# Minibinder variants against a bacterial response regulator

The target is a two-component system response regulator from the Terrabacteria group, possibly a single domain of the full protein.

Target sequence: MREAALRVTEPVPEQIEVLFVDDDAGQREMYRRRLERVGYAVRLADSADAAAQEVRARRPQVVVLDIAMPGRDGLSALHELLAIEPTLPVIINTAHSGFTDNFLAWAADAYIAKTAEIGPLLRAIEGAIVR

Starting binder sequence: MSVEEKRARRLFRRQGFMILYEINKAFYKVINEAEEKARKEGEEAAKKVKEAVEEAEKPFHKFKFGLEDIFEKIDKALFGDN

Predicted complex (target, then binder):
Amino acid sequence: MREAALRVTEPVPEQIEVLFVDDDAGQREMYRRRLERVGYAVRLADSADAAAQEVRARRPQVVVLDIAMPGRDGLSALHELLAIEPTLPVIINTAHSGFTDNFLAWAADAYIAKTAEIGPLLRAIEGAIVR
Amino acid sequence: MSVEEKRARRLFRRQGFMILYEINKAFYKVINEAEEKARKEGEEAAKKVKEAVEEAEKPFHKFKFGLEDIFEKIDKALFGDN
């Protein structure tokens, strides 16, 4: 007999939680559906400040960050997230393939170009999660 | 690479990023303050400071590149080429 739902005796297997950060609502919803389809729990943030709030409230297992958000450069956003959680896995997911600032490579676990295919992002997430 | 080595490499790289970020921030804080002061003094002062900043940015970029190269060499020595 399984025990009552109010008191869990066998924990539900932990879902890997992704915080997906992008200022484009269509991108957020599209990636949310794709990531949930393969089994990830997804939280969304529409700005760097919202992302920092989410990380402070509860650390996700990985952050996927678009560095081309308005109002704040990606360097500053990344700096704040890493100041909050220095070991936080971070993946850059952006429409632009080039960076003019090489030291972004020092903070991110991967750089993924936005494409129709989700595979590269999924592989980057798996590689960034240290389990 | 082991789980422990992956974590250590991430932390090392994050420290390198934090150092470079703070150096970049400090340099441009000084530059921005000088440019703002010069702008309030007039167009000739602003032009002189702009030219001085352009000359200062060249060695600053070379300095940043040198630091990145040092960090990269240390990273490879500690964690290998991958």
């Amino acid at each position: 007999m399984r025990e009552a739902a109010l008191r869990v005796t066998e924990p539900v297997p932990e879902q890997i939680e992704v915080l997906f950060v992008d200022d484009d609502a269509g991108q957020r919803e599209m990636y949310r559906r794709r990531l949930e389809r393969v089994g990830y729990a997804v939280r969304l943030a529409d700005s760097a400040d919202a992302a920092a709030q989410e990380v402070r409230a509860r650390r996700p297992q990985v952050v996927v960050l678009d560095i081309a958000m308005p109002g704040r450069d990606g360097l500053s956003a990344l700096h704040e997230l890493l100041a909050i959680e220095p070991t936080l896995p971070v993946i850059i997911n952006t429409a632009h393939s080039g960076f003019t600032d090489n030291f972004l490579a020092w903070a991110a676990d991967a750089y993924i170009a936005k494409t129709a295919e989700i595979g590269p992002l999924l592989r980057a997430i798996e590689g960034a999660i240290v389990r | 690479m082991s789980v422990e080595e992956k974590r250590a490499r991430r932390l090392f790289r994050r420290q390198g990023f934090m150092i470079l970020y703070e150096i970049n921030k400090a340099f441009y804080k000084v530059i921005n303050e000088a440019e703002e002061k010069a702008r309030k003094e007039g167009e000739e002062a602003a032009k002189k400071v702009k030219e001085a900043v352009e000359e200062a940015e060249k060695p600053f970029h070379k300095f940043k590149f040198g630091l990145e190269d040092i960090f990269e060499k240390i990273d490879k020595a500690l964690f290998g080429d991958n």

The site spans two helical stretches of the target, L75 to A83 and N102 to A107, and nearby loops that carry P86, T87 and D109. The starting design, an 82-residue minibinder, meets it mainly through helix 1, with helix 2 alongside.

All structures and binding outcomes here are predictions, with no affinity measurements behind them. Each mutant is made from and compared with the template, meaning the best design so far. Substitutions always refer to the binder.

## 1. R10K

R10 in binder helix 1 rests on target T87, forms a salt bridge with D109 and hydrogen-bonds to the backbone of A128. The mutant is predicted to bind better and becomes the template.

Lysine keeps only the salt bridge, while binder E68 and F71 gain contact with target F103, and binder D75 with target W106. The benefit may come from helix 2 settling closer while the charge pair survives.

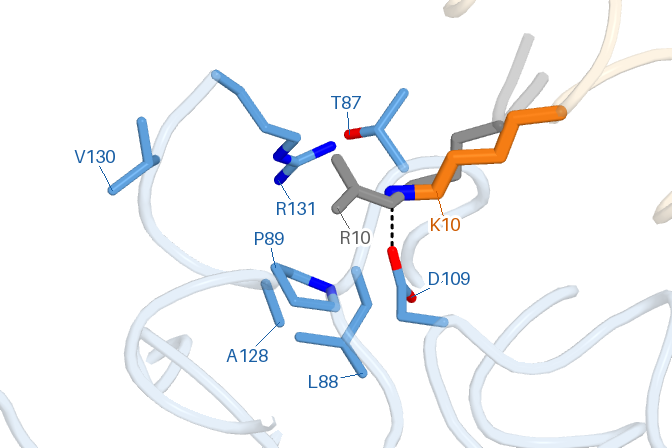
R10K, with the old side chain in gray, the new one in orange and target residues, including T87, D109 and A128, in blue. Dashes in these pictures mark polar contacts in a single prediction; only those that persist from model to model count as bonds in the text.

## 2. N24Y

N24, further along binder helix 1, only grazes target R72. Predicted binding is about the same with tyrosine, and the template stays. The ring also just brushes R72, so its extra bulk apparently finds little to cover.

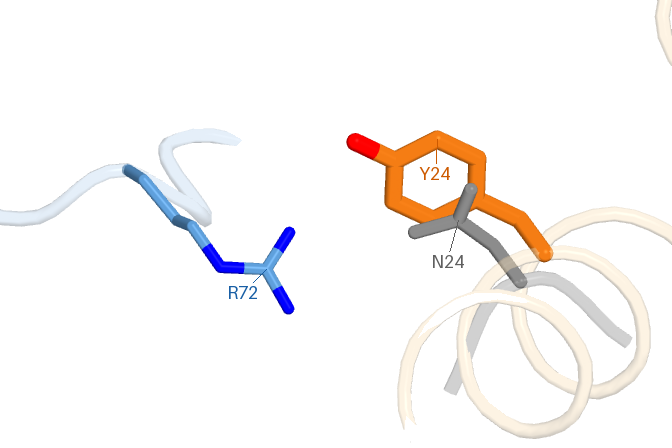
N24Y beside target R72.

## 3. E72Q

Binder E72, in helix 2, lies against target W106. The predicted effect of glutamine is neutral, and it is not kept. It touches target F103 as well as W106, but removing the charge and adding this contact bring no evident advantage.

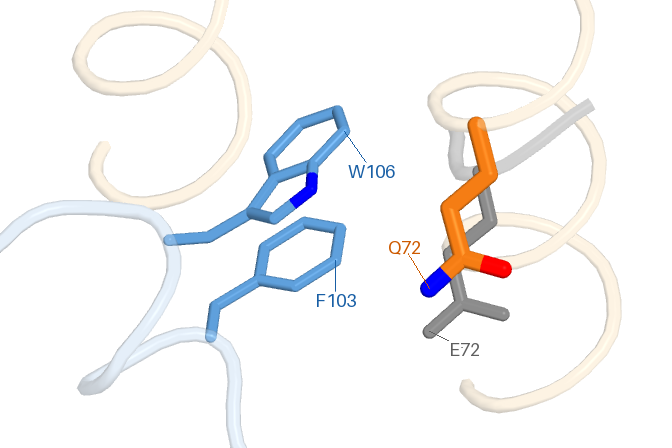
E72Q with target F103 and W106.

## 4. F17L

F17 in binder helix 1 sits among target L78, H79, L82, F103 and A107. Leucine is predicted to impair binding and is dropped.

The mutant cannot be placed reliably on the target, so its contacts are unknown. A smaller, nonaromatic side chain probably fails to fill this largely hydrophobic pocket between the target helices.

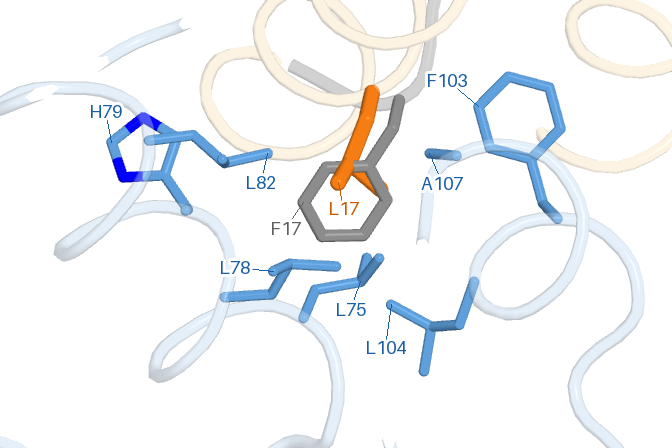
F17L among target residues including L78, H79, L82, F103 and A107.

## 5. Y21L

Binder Y21, in helix 1, covers target L75, S76 and H79. This substitution is disfavored by the calculation, so tyrosine stays.

Leucine retains target L75 and H79 but loses S76, and binder F17 parts from target H79. Meanwhile, binder N24, Y28 and N32 engage target R72. The branched side chain may shift helix 1 into a less suitable position despite those new contacts.

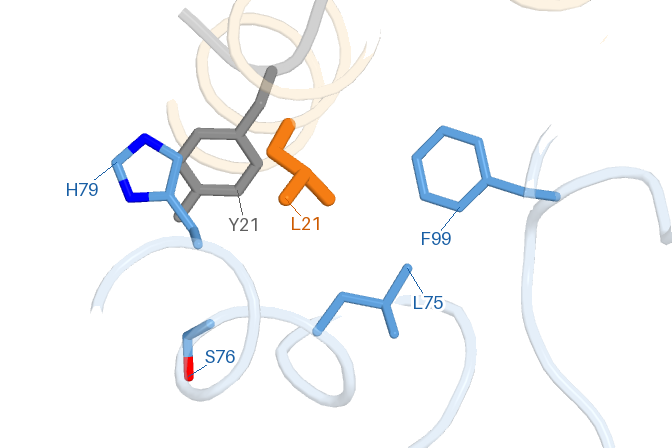
Y21L with target L75, S76, H79 and F99.

## 6. R14K

R14 in binder helix 1 touches target L82 and A107, hydrogen-bonds to the backbones of P86, L88 and A107, and pairs with D109. Predicted binding is weaker with lysine, and the template keeps arginine.

No dependable bound arrangement emerges. Lysine preserves the charge, so the likely loss is arginine's flat guanidinium group, which can donate hydrogen bonds to widely spaced backbone carbonyls.

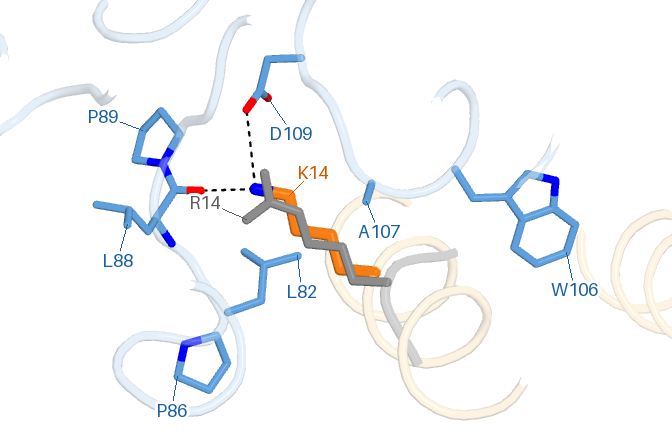
R14K near target residues including L82, P86, L88, A107 and D109.

## 7. F71I

Binder F71, in helix 2, leans on target F103 and W106. The mutant is predicted to bind about as well as the template and is not adopted.

Isoleucine reaches only W106, and binder D75 loses its contact with that tryptophan. An aromatic ring seems dispensable at this position.

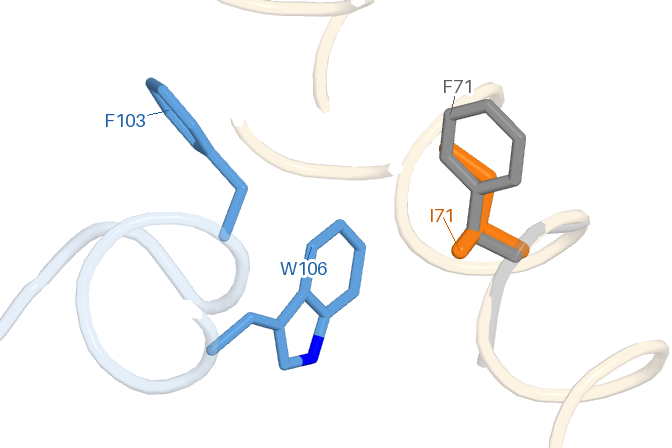
F71I beside target F103 and W106.

## 8. F17V

Valine replaces binder F17, the helix 1 residue surrounded by target L78, H79, L82, F103 and A107. The predicted effect is negative, and F17 remains.

Valine touches only target F103 and A107. As with leucine, the likely problem is a side chain too small to span both walls of the pocket.

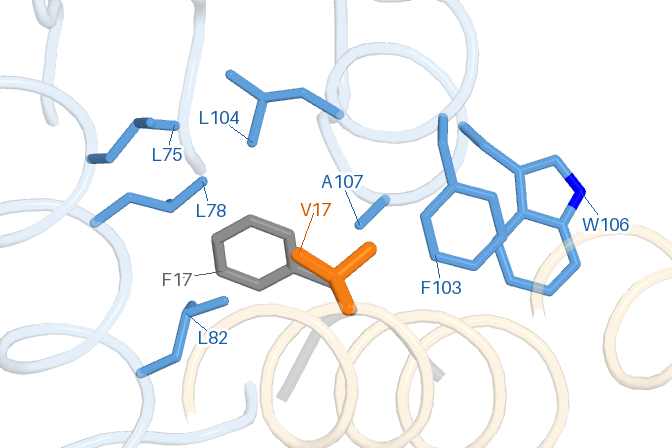
F17V among target residues including L78, L82, F103 and A107.

## 9. D75I

D75 in binder helix 2 contacts target W106. Isoleucine leaves predicted binding essentially unchanged, so the template stands.

The new side chain makes no lasting contact with the target. Binder L20 gains target W106, binder K64 pairs with target D101, and binder E68 hydrogen-bonds to the backbone of target N102, while binder F71 loses target F103. These gains and losses may cancel.

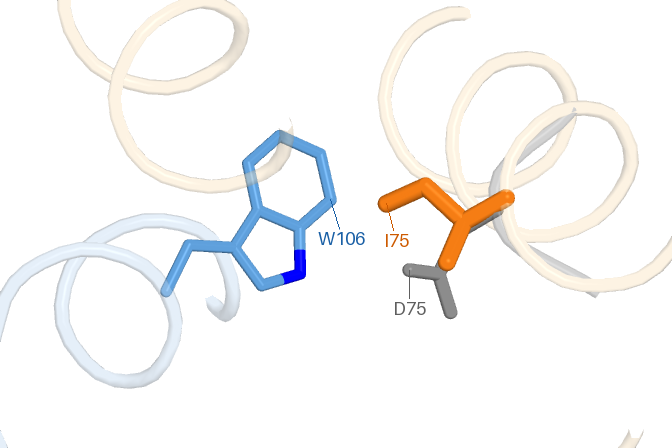
D75I with target W106.

## 10. R7L+E72K

Binder R7, in helix 1, skims target T87, while binder E72, in helix 2, rests on target W106. The pair is favored by the calculation, and both substitutions enter the template.

L7 now sits against target T87, and K72 lies along target F103 and W106. Leucine may suit the threonine's methyl group, and lysine can interact well with aromatic rings. Neither substitution is tested alone, so the credit cannot be assigned.

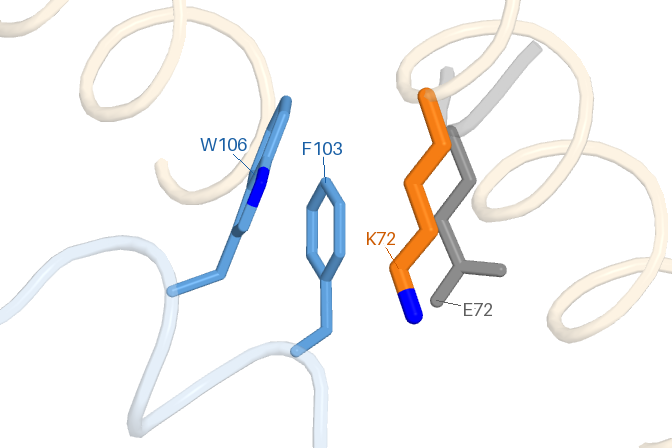
The E72K substitution with target F103 and W106.

## 11. K64M

K64 in binder helix 2 has no persistent contact with the target. With methionine, predicted binding is much stronger, and this mutant becomes the template.

M64 nestles against target F99 and F103, where a flexible, nonpolar side chain probably fits better than a charged one. Binder N24, Y28 and N32 also engage target R72, although binder E22 loses its hydrogen bond to target H79 and binder F71 leaves target F103.

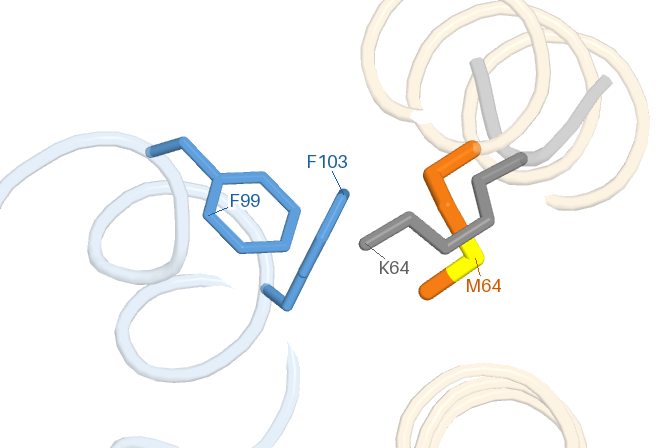
K64M beside target F99 and F103.

## 12. R13P

Binder R13 lies within helix 1, against target W106. The proline mutant is predicted to bind far worse and is set aside.

Proline still touches W106, but binder L7, F17 and N24 lose contacts with target T87, L104 and R72, respectively. New hydrogen bonds from binder E22 and E68 evidently do not compensate. Proline lacks the backbone NH that a helix needs, so it probably distorts helix 1.

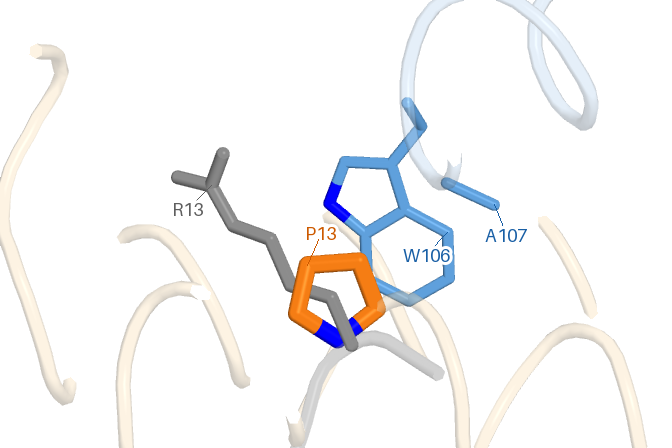
R13P with target W106 and A107.

## 13. H61V

H61 in binder helix 2 meets target F99. Valine is strongly disfavored by the calculation, and histidine stays.

V61 has no stable target contact. Binder N24, Y28 and N32 all release target R72, while binder E22 regains target H79. Valine may be too short to reach F99, loosening this end of the interface.

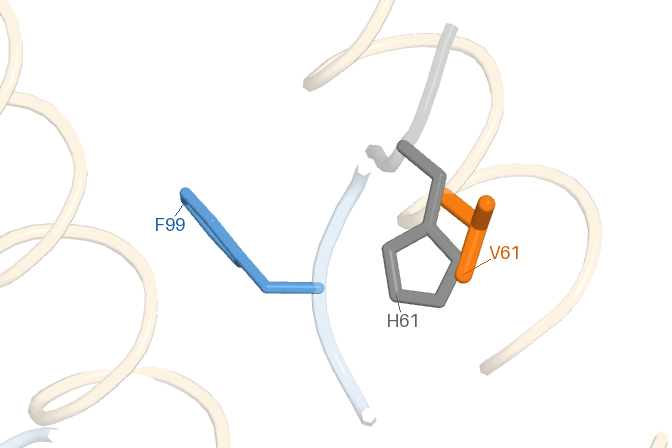
H61V beside target F99.

## 14. N32D+F65L

Binder N32, in helix 1, hydrogen-bonds to target R72, and binder F65, in helix 2, presses against target F99 and F103. The predicted effect is strongly negative, and neither substitution is kept.

D32 forms a salt bridge with target R72, while L65 loses both rings and only brushes target N102. The lost aromatic packing is a plausible cause, but no mutant separates the two changes.

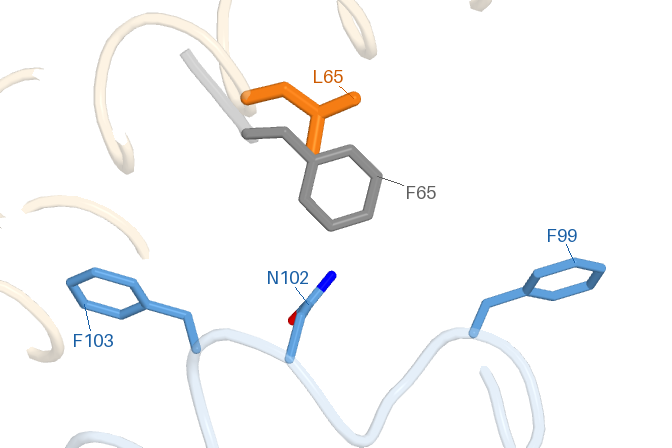
The F65L substitution with target F99, N102 and F103.

## 15. E68L

Binder E68, in helix 2, touches target N102 and F103. Leucine is predicted to improve binding and joins the template.

It keeps those contacts and adds target W106. A nonpolar side chain probably covers this aromatic surface without the cost of partly burying a carboxylate.

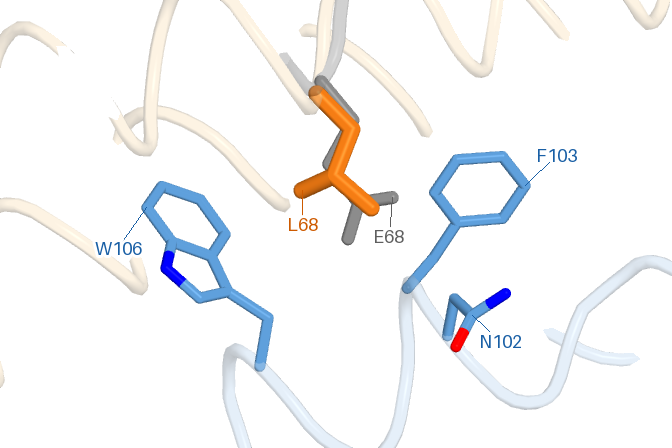
E68L with target N102, F103 and W106.

## 16. Y21A

Alanine replaces binder Y21, whose ring extends from helix 1 over target L75, S76 and H79. Predicted binding holds about level, and the template is unchanged.

A21 still contacts target L75 and H79. Binder M18 gains target L82 and binder E22 hydrogen-bonds to target H79, while binder L7 loses target T87. The ring thus appears dispensable here, and leucine's earlier penalty may reflect its shape or the different template.

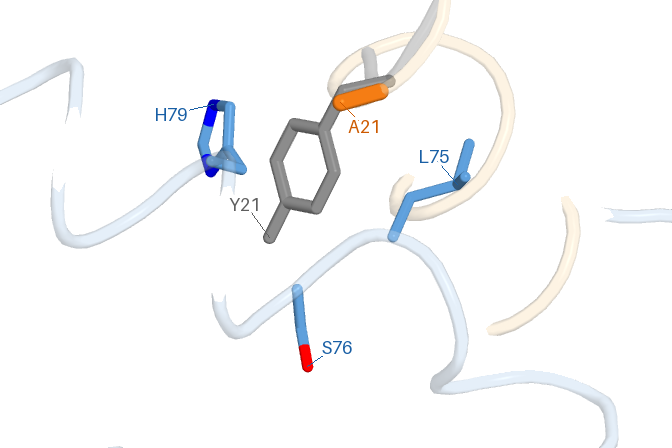
Y21A beside target L75, S76 and H79.

## 17. H61I

Isoleucine replaces binder H61, the helix 2 neighbor of target F99. The calculation shows no clear preference, so the template retains histidine.

I61 maintains the F99 contact, while binder M64 loses it and binder F65 gains target N102. Set beside the valine mutant, this suggests that reaching F99 matters more than histidine's particular chemistry.

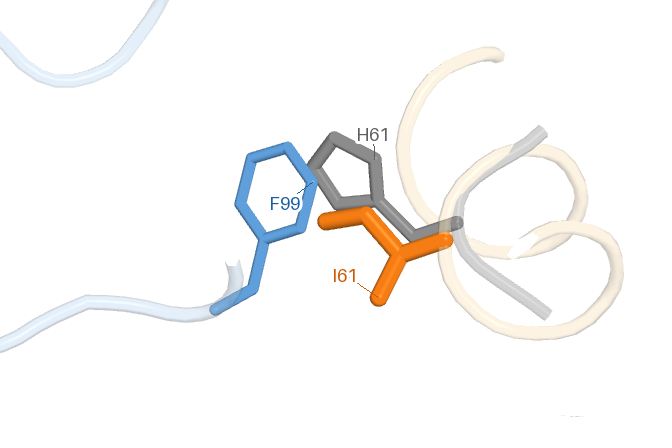
H61I with target F99.

## The resulting design

The best design overall is mutant 15, which carries R7L+R10K+K64M+E68L+E72K. It is predicted to bind far better than the starting design, and its interface is modelled with confidence.

Final binder sequence: MSVEEKLARKLFRRQGFMILYEINKAFYKVINEAEEKARKEGEEAAKKVKEAVEEAEKPFHKFMFGLLDIFKKIDKALFGDN

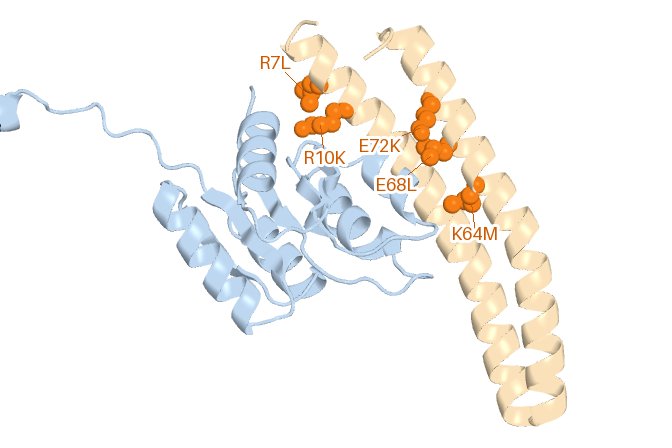
The whole final complex, with the target in pale blue, the binder in pale orange and side chains that differ from the start as orange spheres.

## What this target wants from a binder

On binder helix 1, the predictions favor phenylalanine at 17 to fill the pocket between the target helices, and arginine at 14 to engage the target backbone and D109. Lysine is preferred to arginine at binder position 10, also beside target D109.

On helix 2, they favor nonpolar coverage of target F99, F103 and W106, with methionine at 64, leucine at 68 and a side chain at 61 long enough to reach F99. Support for binder L7, K72 and F65 comes only from paired substitutions. Binder positions 24, 71 and 75 tolerate the replacements tried, and position 21 tolerates alanine.

The predictions argue against smaller aliphatic residues at binder position 17, lysine at 14, leucine at 21, valine at 61, the N32D+F65L pair, and proline at 13 within helix 1.